Designing a nanobody against a FlgD Ig-like domain

The target was a FlgD Ig-like domain-containing protein from a Candidatus Acetothermia bacterium.

Target sequence: MPEVFSVTTTFTAIVEPAGAVADRMTITIFDLTGRKVATLTGTNTATLTWNGGNLGDGAYIFVAVVQGPAGRVWTFREFVYIKR

Starting nanobody, numbered sequentially along the chain: QVQLQESGGGLVQAGGSLRLSCAASGTDISYYIMGWYRQAPGKQREWVAGISSSGRTGYADFVKGRFTISRDNAKNTVFLQMNSLKPEDTAVYYCNRIQVEDDDEPDPWGKGTQVTVSS

Folding the sequences together gives this model.
């Protein structure tokens, strides 16, 4: 079985090339029923972090929308696991 | 629009195995978390397994160790290998892009594929 990670999880989106920043970055966390449980937004940033909040143990869905300087948009969708 | 076609279901004895397939069209699944769900009569549809674009997998507690989700992005297809089947696994199985509250329009569900596990 894959190892489930720590009680608090930090997620960081890293913009390329080195030294670049996103014009806008939005990270949204959903539970497995699809309900939104957290939202993080930043502007002119290369990173956002999230500590898991008060969420219970289990799998969650991470969606990151990153807007670059030239208007290009990237979307990433991943699992994140919380184990306390 | 997005269309999903599930196949590979059937009748199998307890302890047996089945391999489900999900062919997608109208979307490039390589950018999405793909999931398998199931619905038994009289119950709500429940998540079974998921696989992210990077290949990370997750499973519902009731499934851990028995089922394996995989994907073939070149064929735009998702699979569920089901081993050690139990009668309580009897349900219609569906695949979909894992849907979240912010999605503007839910993807339509396919017809599903019936899995029946006899004791």
């Amino acid at each position: 079985m894959p190892e489930v990670f720590s009680v608090t999880t930090t997620f960081t989106a890293i913009v390329e090339p080195a030294g670049a920043v996103a014009d806008r970055m939005t990270i949204t966390i959903f539970d497995l029923t699809g309900r939104k449980v957290a939202t993080l937004t930043g502007t002119n940033t290369a990173t956002l972090t999230w500590n898991g909040g008060n969420l219970g143990d289990g799998a969650y869905i991470f969606v990151a929308v990153v807007q670059g300087p030239a208007g290009r948009v990237w979307t990433f969708r991943e699992f994140v696991y919380i184990k306390r | 629009q997005v269309q999903l076609q599930e196949s590979g279901g059937g009748l199998v004895q307890a302890g047996g195995s089945l391999r489900l397939s999900c062919a997608a069209s109208g979307t490039d699944i390589s950018y999405y978390i793909m999931g398998w769900y199931r619905q038994a009569p009289g119950k709500q549809r429940e998540w079974v397994a998921g696989i992210s674009s990077s290949g990370r997998t997750g499973y519902a507690d009731f499934v851990k160790g028995r089922f394996t989700i995989s994907r073939d992005n070149a064929k735009n297809t998702v699979f569920l290998q089901m081993n050690s089947l139990k009668p309580e696994d009897t349900a219609v199985y569906y695949c979909n892009r894992i849907q979240v509250e912010d999605d503007d329009e839910p993807d339509p569900w396919g017809k599903g594929t019936q899995v029946t596990v006899s004791s």

All structures and binding effects described here were computed, and none was measured.

The first step combined Thr57Ile in the nanobody's CDR2 with Asp103Ala in CDR3, and predicted binding was weaker. Thr57 had made a backbone hydrogen bond to the target's Tyr81, and Asp103 a salt bridge with the target's Arg77. Alanine cannot keep that bridge, but the variant could not be placed reliably, and neither replacement could be blamed alone. The starting design remained the running best.

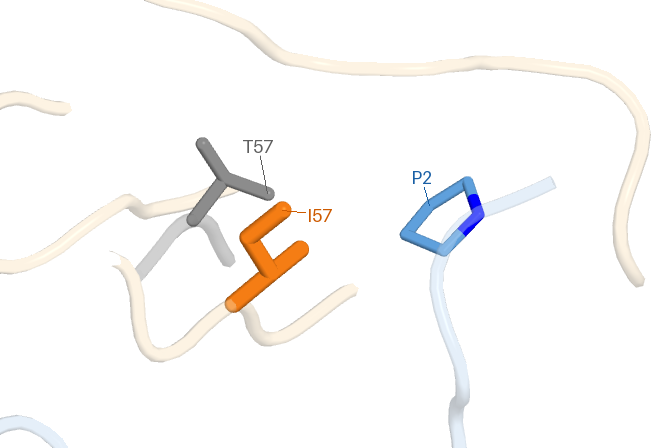
Thr57Ile near the target's Pro2, with the old side chain in gray, the new one in orange and target residues in blue. Throughout, dashed lines are the polar contacts of just the one model drawn; the text follows the consensus of the predictions, so the two can differ.

Step 2, Asp107Thr in CDR3, was predicted to be neutral and was not kept. Neither side chain made steady contact with the target, which probably explains why removing the charge mattered little.

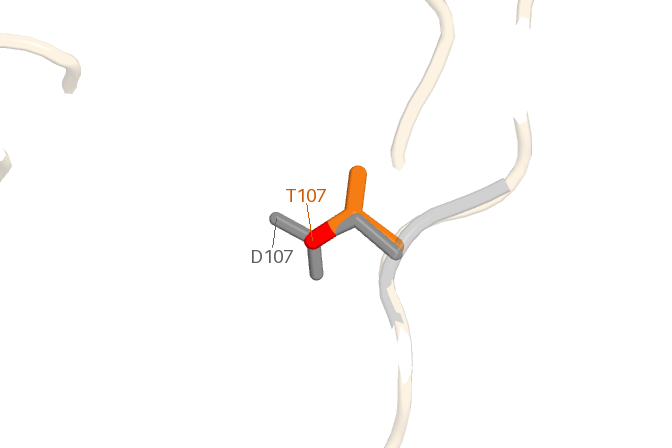
Asp107Thr, with no target residue close enough to be drawn.

With Ser54Asn in CDR2 and Asp102Glu in CDR3, the modelled interface deteriorated in step 3. Ser54 had hydrogen-bonded to the target's Glu78, while Asp102 lay against its Phe30 and formed a salt bridge with its Lys36. Both replacements preserve polarity but lengthen the side chain, so either might have upset the spacing. No dependable model of the complex emerged.

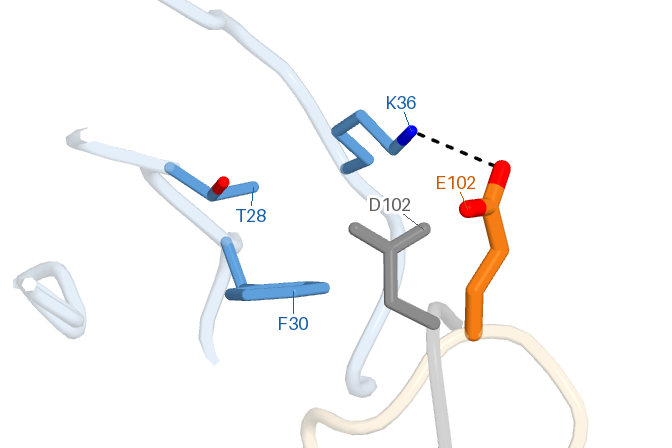
Asp102Glu beside the target's Thr28, Phe30 and Lys36.

Step 4 tried Ile33Asn in CDR1, which was predicted to destabilize the complex. Ile33 had rested on the target strand carrying Arg77, Glu78 and Phe79. The variant's position was uncertain, but a polar amide is probably a poor substitute for a branched hydrocarbon next to an aromatic ring.

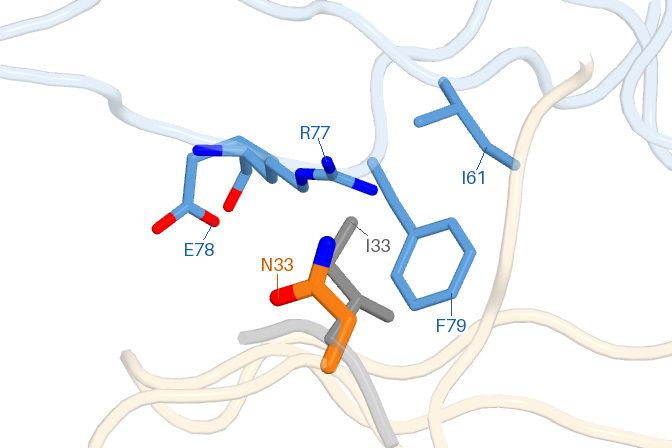
Ile33Asn among the target's Ile61, Arg77, Glu78 and Phe79.

Val100Glu in CDR3 came in step 5, and predicted binding weakened. Val100 had nestled against the target's Phe30, Gly34 and Ile61. Glutamate brings extra length and a charge to that largely nonpolar patch, which may be why no convincing binding arrangement was found.

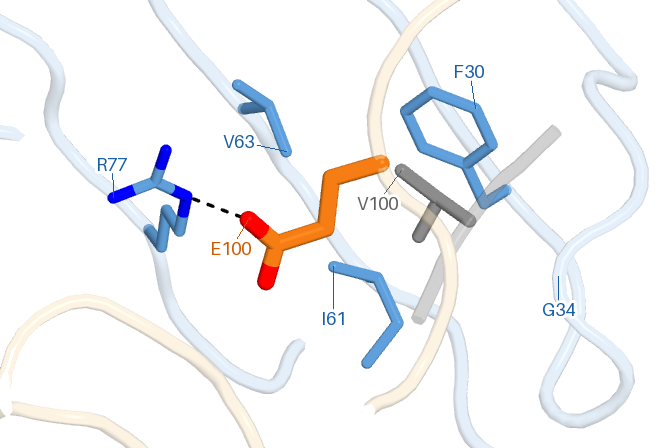
Val100Glu with the target's Phe30, Gly34, Ile61, Val63 and Arg77.

In step 6, Ser52Lys in CDR2 was predicted to be deleterious. Ser52 had sat against the target's Glu78 and hydrogen-bonded to it. Lysine could in principle pair with that acid, but the variant found no clear placement, suggesting that a short side chain fitted better than a long, oppositely charged one.

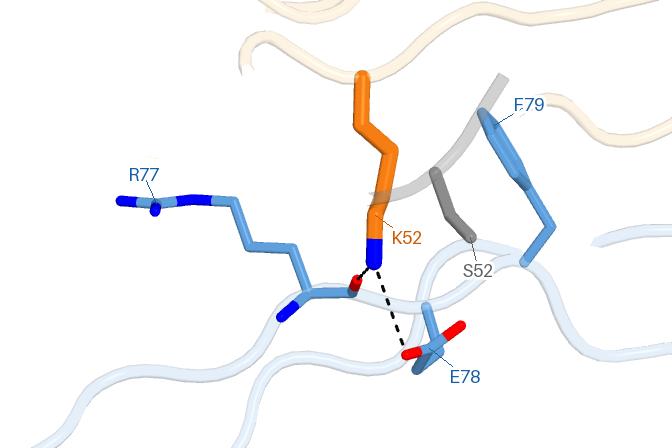
Ser52Lys next to the target's Arg77, Glu78 and Phe79.

Step 7 paired Ile98Val with Asp107Thr, both in CDR3, and the modelled interface improved. Ile98 had leaned on the target's Ile61 and Phe79, whereas the smaller valine only grazed Ile61 and Arg77. Position 107 still had no steady contact. Since Asp107Thr alone had been neutral, Ile98Val was the likelier cause, although its reduced contacts do not explain the gain. Both replacements passed into the new running best.

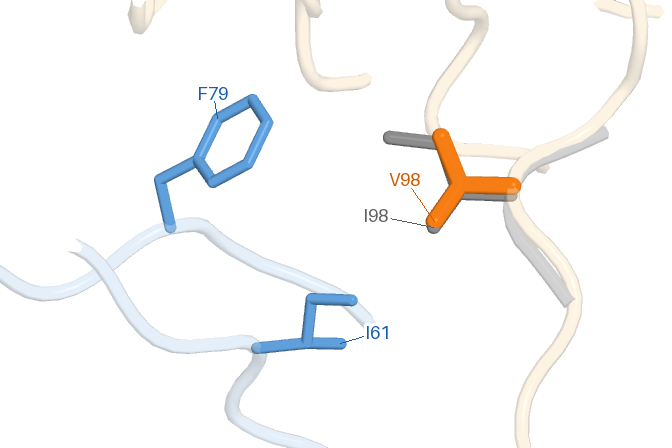
Ile98Val beside the target's Ile61 and Phe79.

Val100Gly followed in step 8 and made predicted binding much weaker. Glycine removed the side chain that had covered the target's Phe30, Gly34 and Ile61, and it may also have loosened CDR3. The resulting complex was too uncertain to interpret.

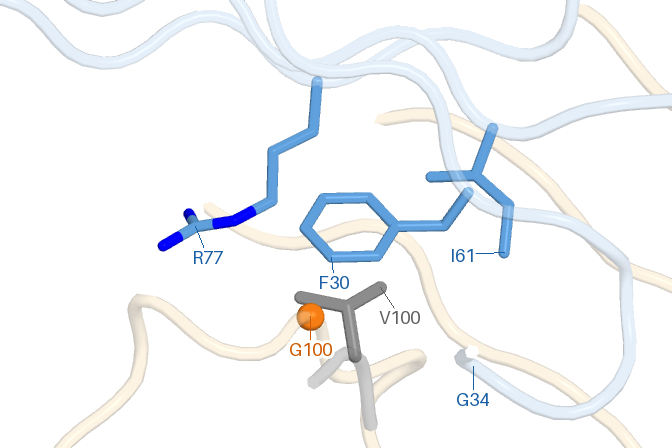
Val100Gly with the target's Phe30, Gly34, Ile61 and Arg77.

In step 9, Gly58Asp in CDR2 made predicted binding much stronger. In the running best, Gly58 had only brushed the target's Phe79 and Tyr81, while the aspartate settled against Ala59 and Phe79. The nanobody's Arg56 also gained contact with Phe79, although its Ser52 no longer packed against Glu78. Aspartate formed no salt bridge with the target, so the benefit may have come from filling space or steadying CDR2. This variant became the running best.

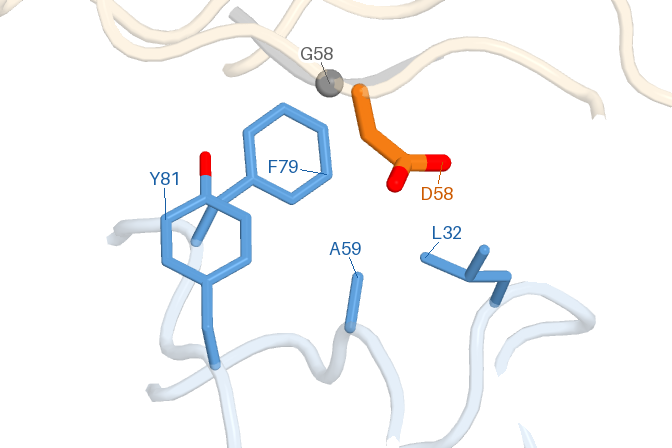
Gly58Asp among the target's Leu32, Ala59, Phe79 and Tyr81.

Step 10 combined Asp58Phe with Val100Gly, and the modelled interface deteriorated sharply. The pair replaced the side chains lying on the target's Ala59 and Phe79 and on its Phe30 patch, and no trustworthy placement resulted. Val100Gly had already been very costly alone, so this said little about phenylalanine at position 58.

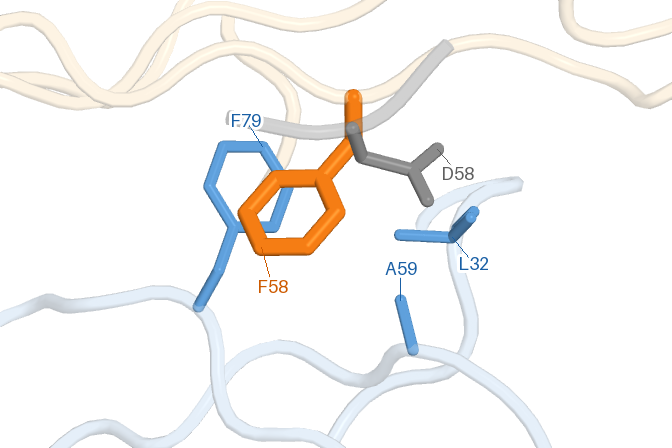
Asp58Phe near the target's Leu32, Ala59 and Phe79.

Glu101Pro in CDR3, step 11, was predicted to be strongly deleterious. Glu101 had rested on the target's Phe30, shared a backbone-to-backbone hydrogen bond with Gly34 and hydrogen-bonded to the backbone of Lys36. Proline lay against Phe30 and Gly34 but made neither bond, as might be expected of a residue without a backbone NH or polar side chain. The nanobody's Arg56 lost contact with Phe79 and its Val100 with Gly34, while its Tyr31 gained a backbone hydrogen bond to Arg77. Packing apparently could not replace the bonds to this target loop.

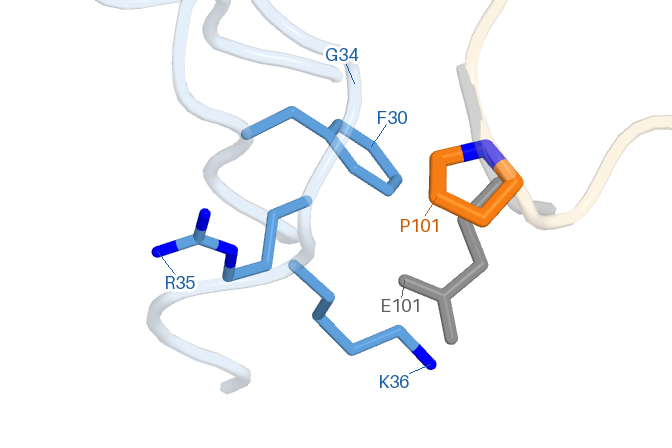
Glu101Pro beside the target's Phe30, Gly34, Arg35 and Lys36.

Step 12 made Val100Gly and Glu101Gly together, which was predicted to destabilize the complex greatly. Both glycines only skimmed the target's Phe30, with Gly100 also just reaching Val63, and the bonds to Gly34 and Lys36 disappeared. The nanobody's Asp102 came away from Phe30 and its Arg56 from Phe79. New contacts, from its Tyr31 and Asp104 to Arg77 and from its Ser52 to Phe79, did not compensate. CDR3 seemed to have lost its grip, though Val100Gly alone might account for the decline.

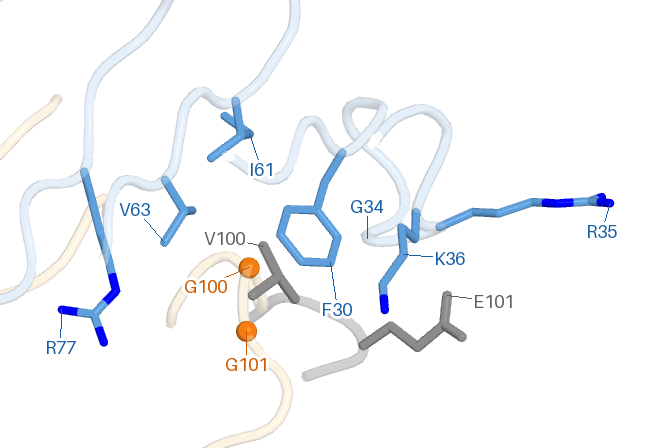
Val100Gly and Glu101Gly with the target's Phe30, Gly34, Lys36, Ile61 and Val63.

With Val100His in step 13, predicted binding was far weaker. A bulkier, polar ring took valine's place by the target's Phe30, Gly34 and Ile61, and the binding orientation became unclear. Together with glutamate and glycine, this suggested that the site favored a compact hydrophobic side chain.

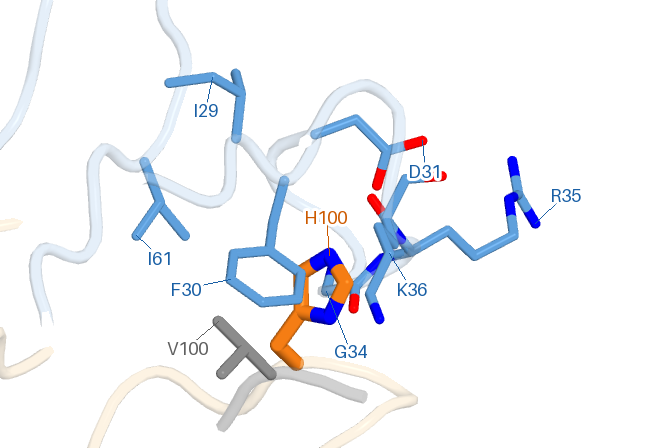
Val100His laid onto the earlier design's pose, near the target's Phe30, Gly34 and Ile61.

Step 14 brought Ile33Phe and Glu101Asp, and the modelled interface deteriorated severely. Ile33 had been touching the target's Ile61 as well as Arg77, Glu78 and Phe79, and Glu101 had been bonded to Gly34 and Lys36. Phenylalanine may have crowded the first site, or the shorter aspartate may have fallen short at the second. The model was too uncertain to say which.

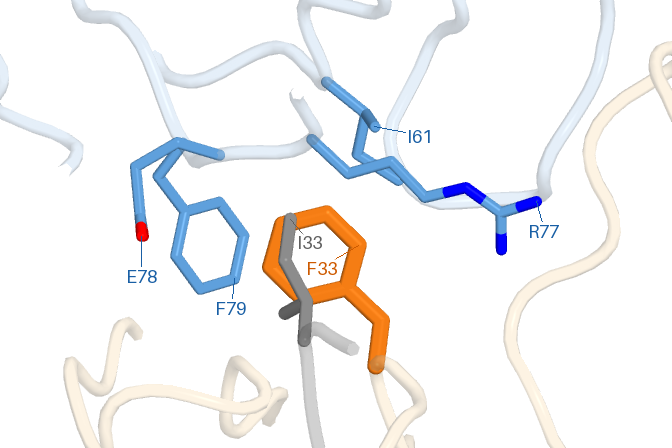
Ile33Phe among the target's Ile61, Arg77, Glu78 and Phe79.

Thr57Met, in step 15, left predicted binding essentially unchanged and was not carried forward. Methionine kept the backbone hydrogen bond to the target's Tyr81, and the nanobody's Ser52 regained its packing against Glu78. A main-chain bond can survive a change of side chain, which hints that Asp103Ala was the costlier replacement in the first step, though isoleucine at 57 was never tested alone.

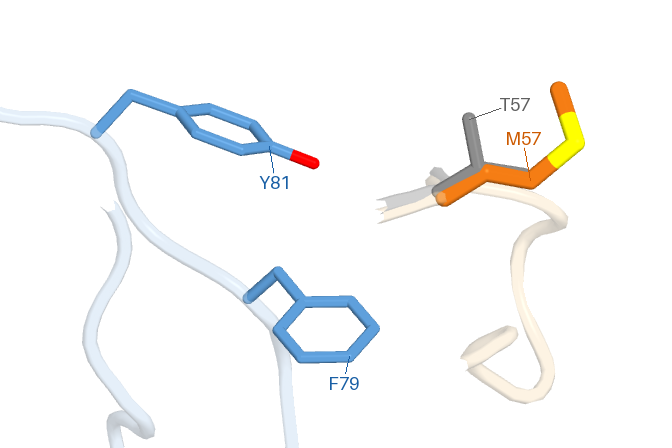
Thr57Met beside the target's Phe79 and Tyr81.

In step 16, Tyr32Phe in CDR1 and Gly50Asn in CDR2 were together predicted to be highly deleterious. Tyr32 had lain against the target's Arg77, and Gly50 had been in slight contact with its Phe79. Losing the hydroxyl or adding bulk near Phe79 could each have hurt, but no reliable complex was obtained.

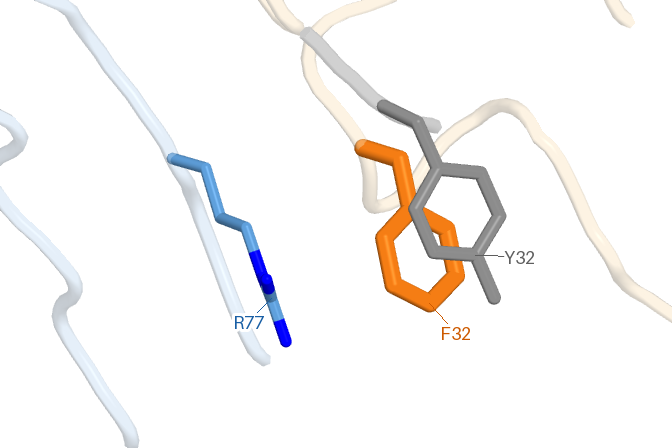
Tyr32Phe next to the target's Arg77.

Step 17 combined Ser52Ile with Asp58Ser, and predicted binding fell steeply. Isoleucine cannot make Ser52's side-chain hydrogen bond to the target's Glu78, and serine offers less surface to Ala59 and Phe79 than Asp58 did. The variant had no well-defined placement, and the two effects could not be separated.

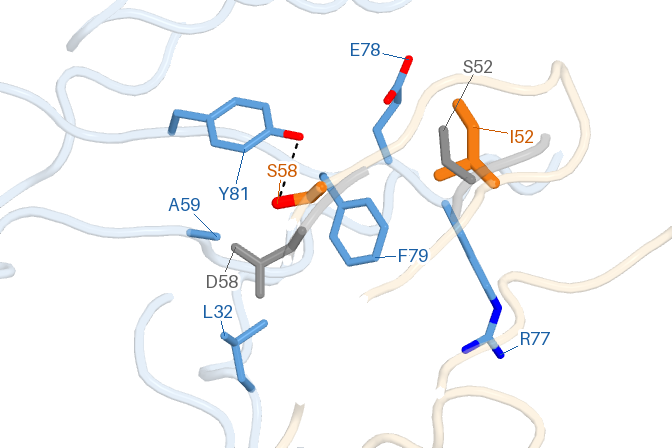
Ser52Ile and Asp58Ser with the target's Ala59, Glu78, Phe79 and Tyr81.

The best design overall came from step 9 and carried Gly58Asp, Ile98Val and Asp107Thr. Its predicted binding was much stronger than that of the starting nanobody, with moderate confidence in the modelled interface.

Final nanobody: QVQLQESGGGLVQAGGSLRLSCAASGTDISYYIMGWYRQAPGKQREWVAGISSSGRTDYADFVKGRFTISRDNAKNTVFLQMNSLKPEDTAVYYCNRVQVEDDDEPTPWGKGTQVTVSS

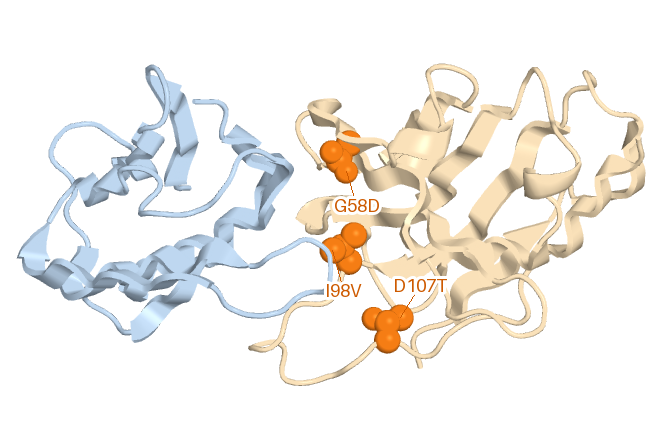
The whole final complex, with the target in pale blue, the nanobody in pale orange and side chains that differ from the start as orange spheres.

On this target, the predictions favored close coverage of two nonpolar patches with polar contacts around them. Around the target's Phe79, the nanobody supplied a branched hydrophobic Ile33, the framework's aromatic Trp47 and a short Asp58, which did far better than glycine. Over the target's Phe30, Gly34 and Ile61, the compact Val100 beat every alternative tried. Valine also appeared preferable to isoleucine at position 98.

Among the polar contacts, the predictions favored a small hydroxyl at position 52 facing the target's Glu78, and Glu101 bonded to the backbone of its Gly34 and Lys36. The best design also used Ser54 and Arg56 against Glu78, Asp102 against Lys36, and Tyr32 and Asp103 against Arg77, although none of these was tested alone. Position 57, bonded through its backbone, accepted methionine, and position 107 accepted threonine.

The predictions argued against asparagine at 33, lysine at 52, proline at 101, and charge, a polar ring or glycine at 100. Even conservative-looking pairs of replacements fared poorly at contact positions, so the safer course appeared to be preserving side-chain length and hydrogen bonding where the fit was already close.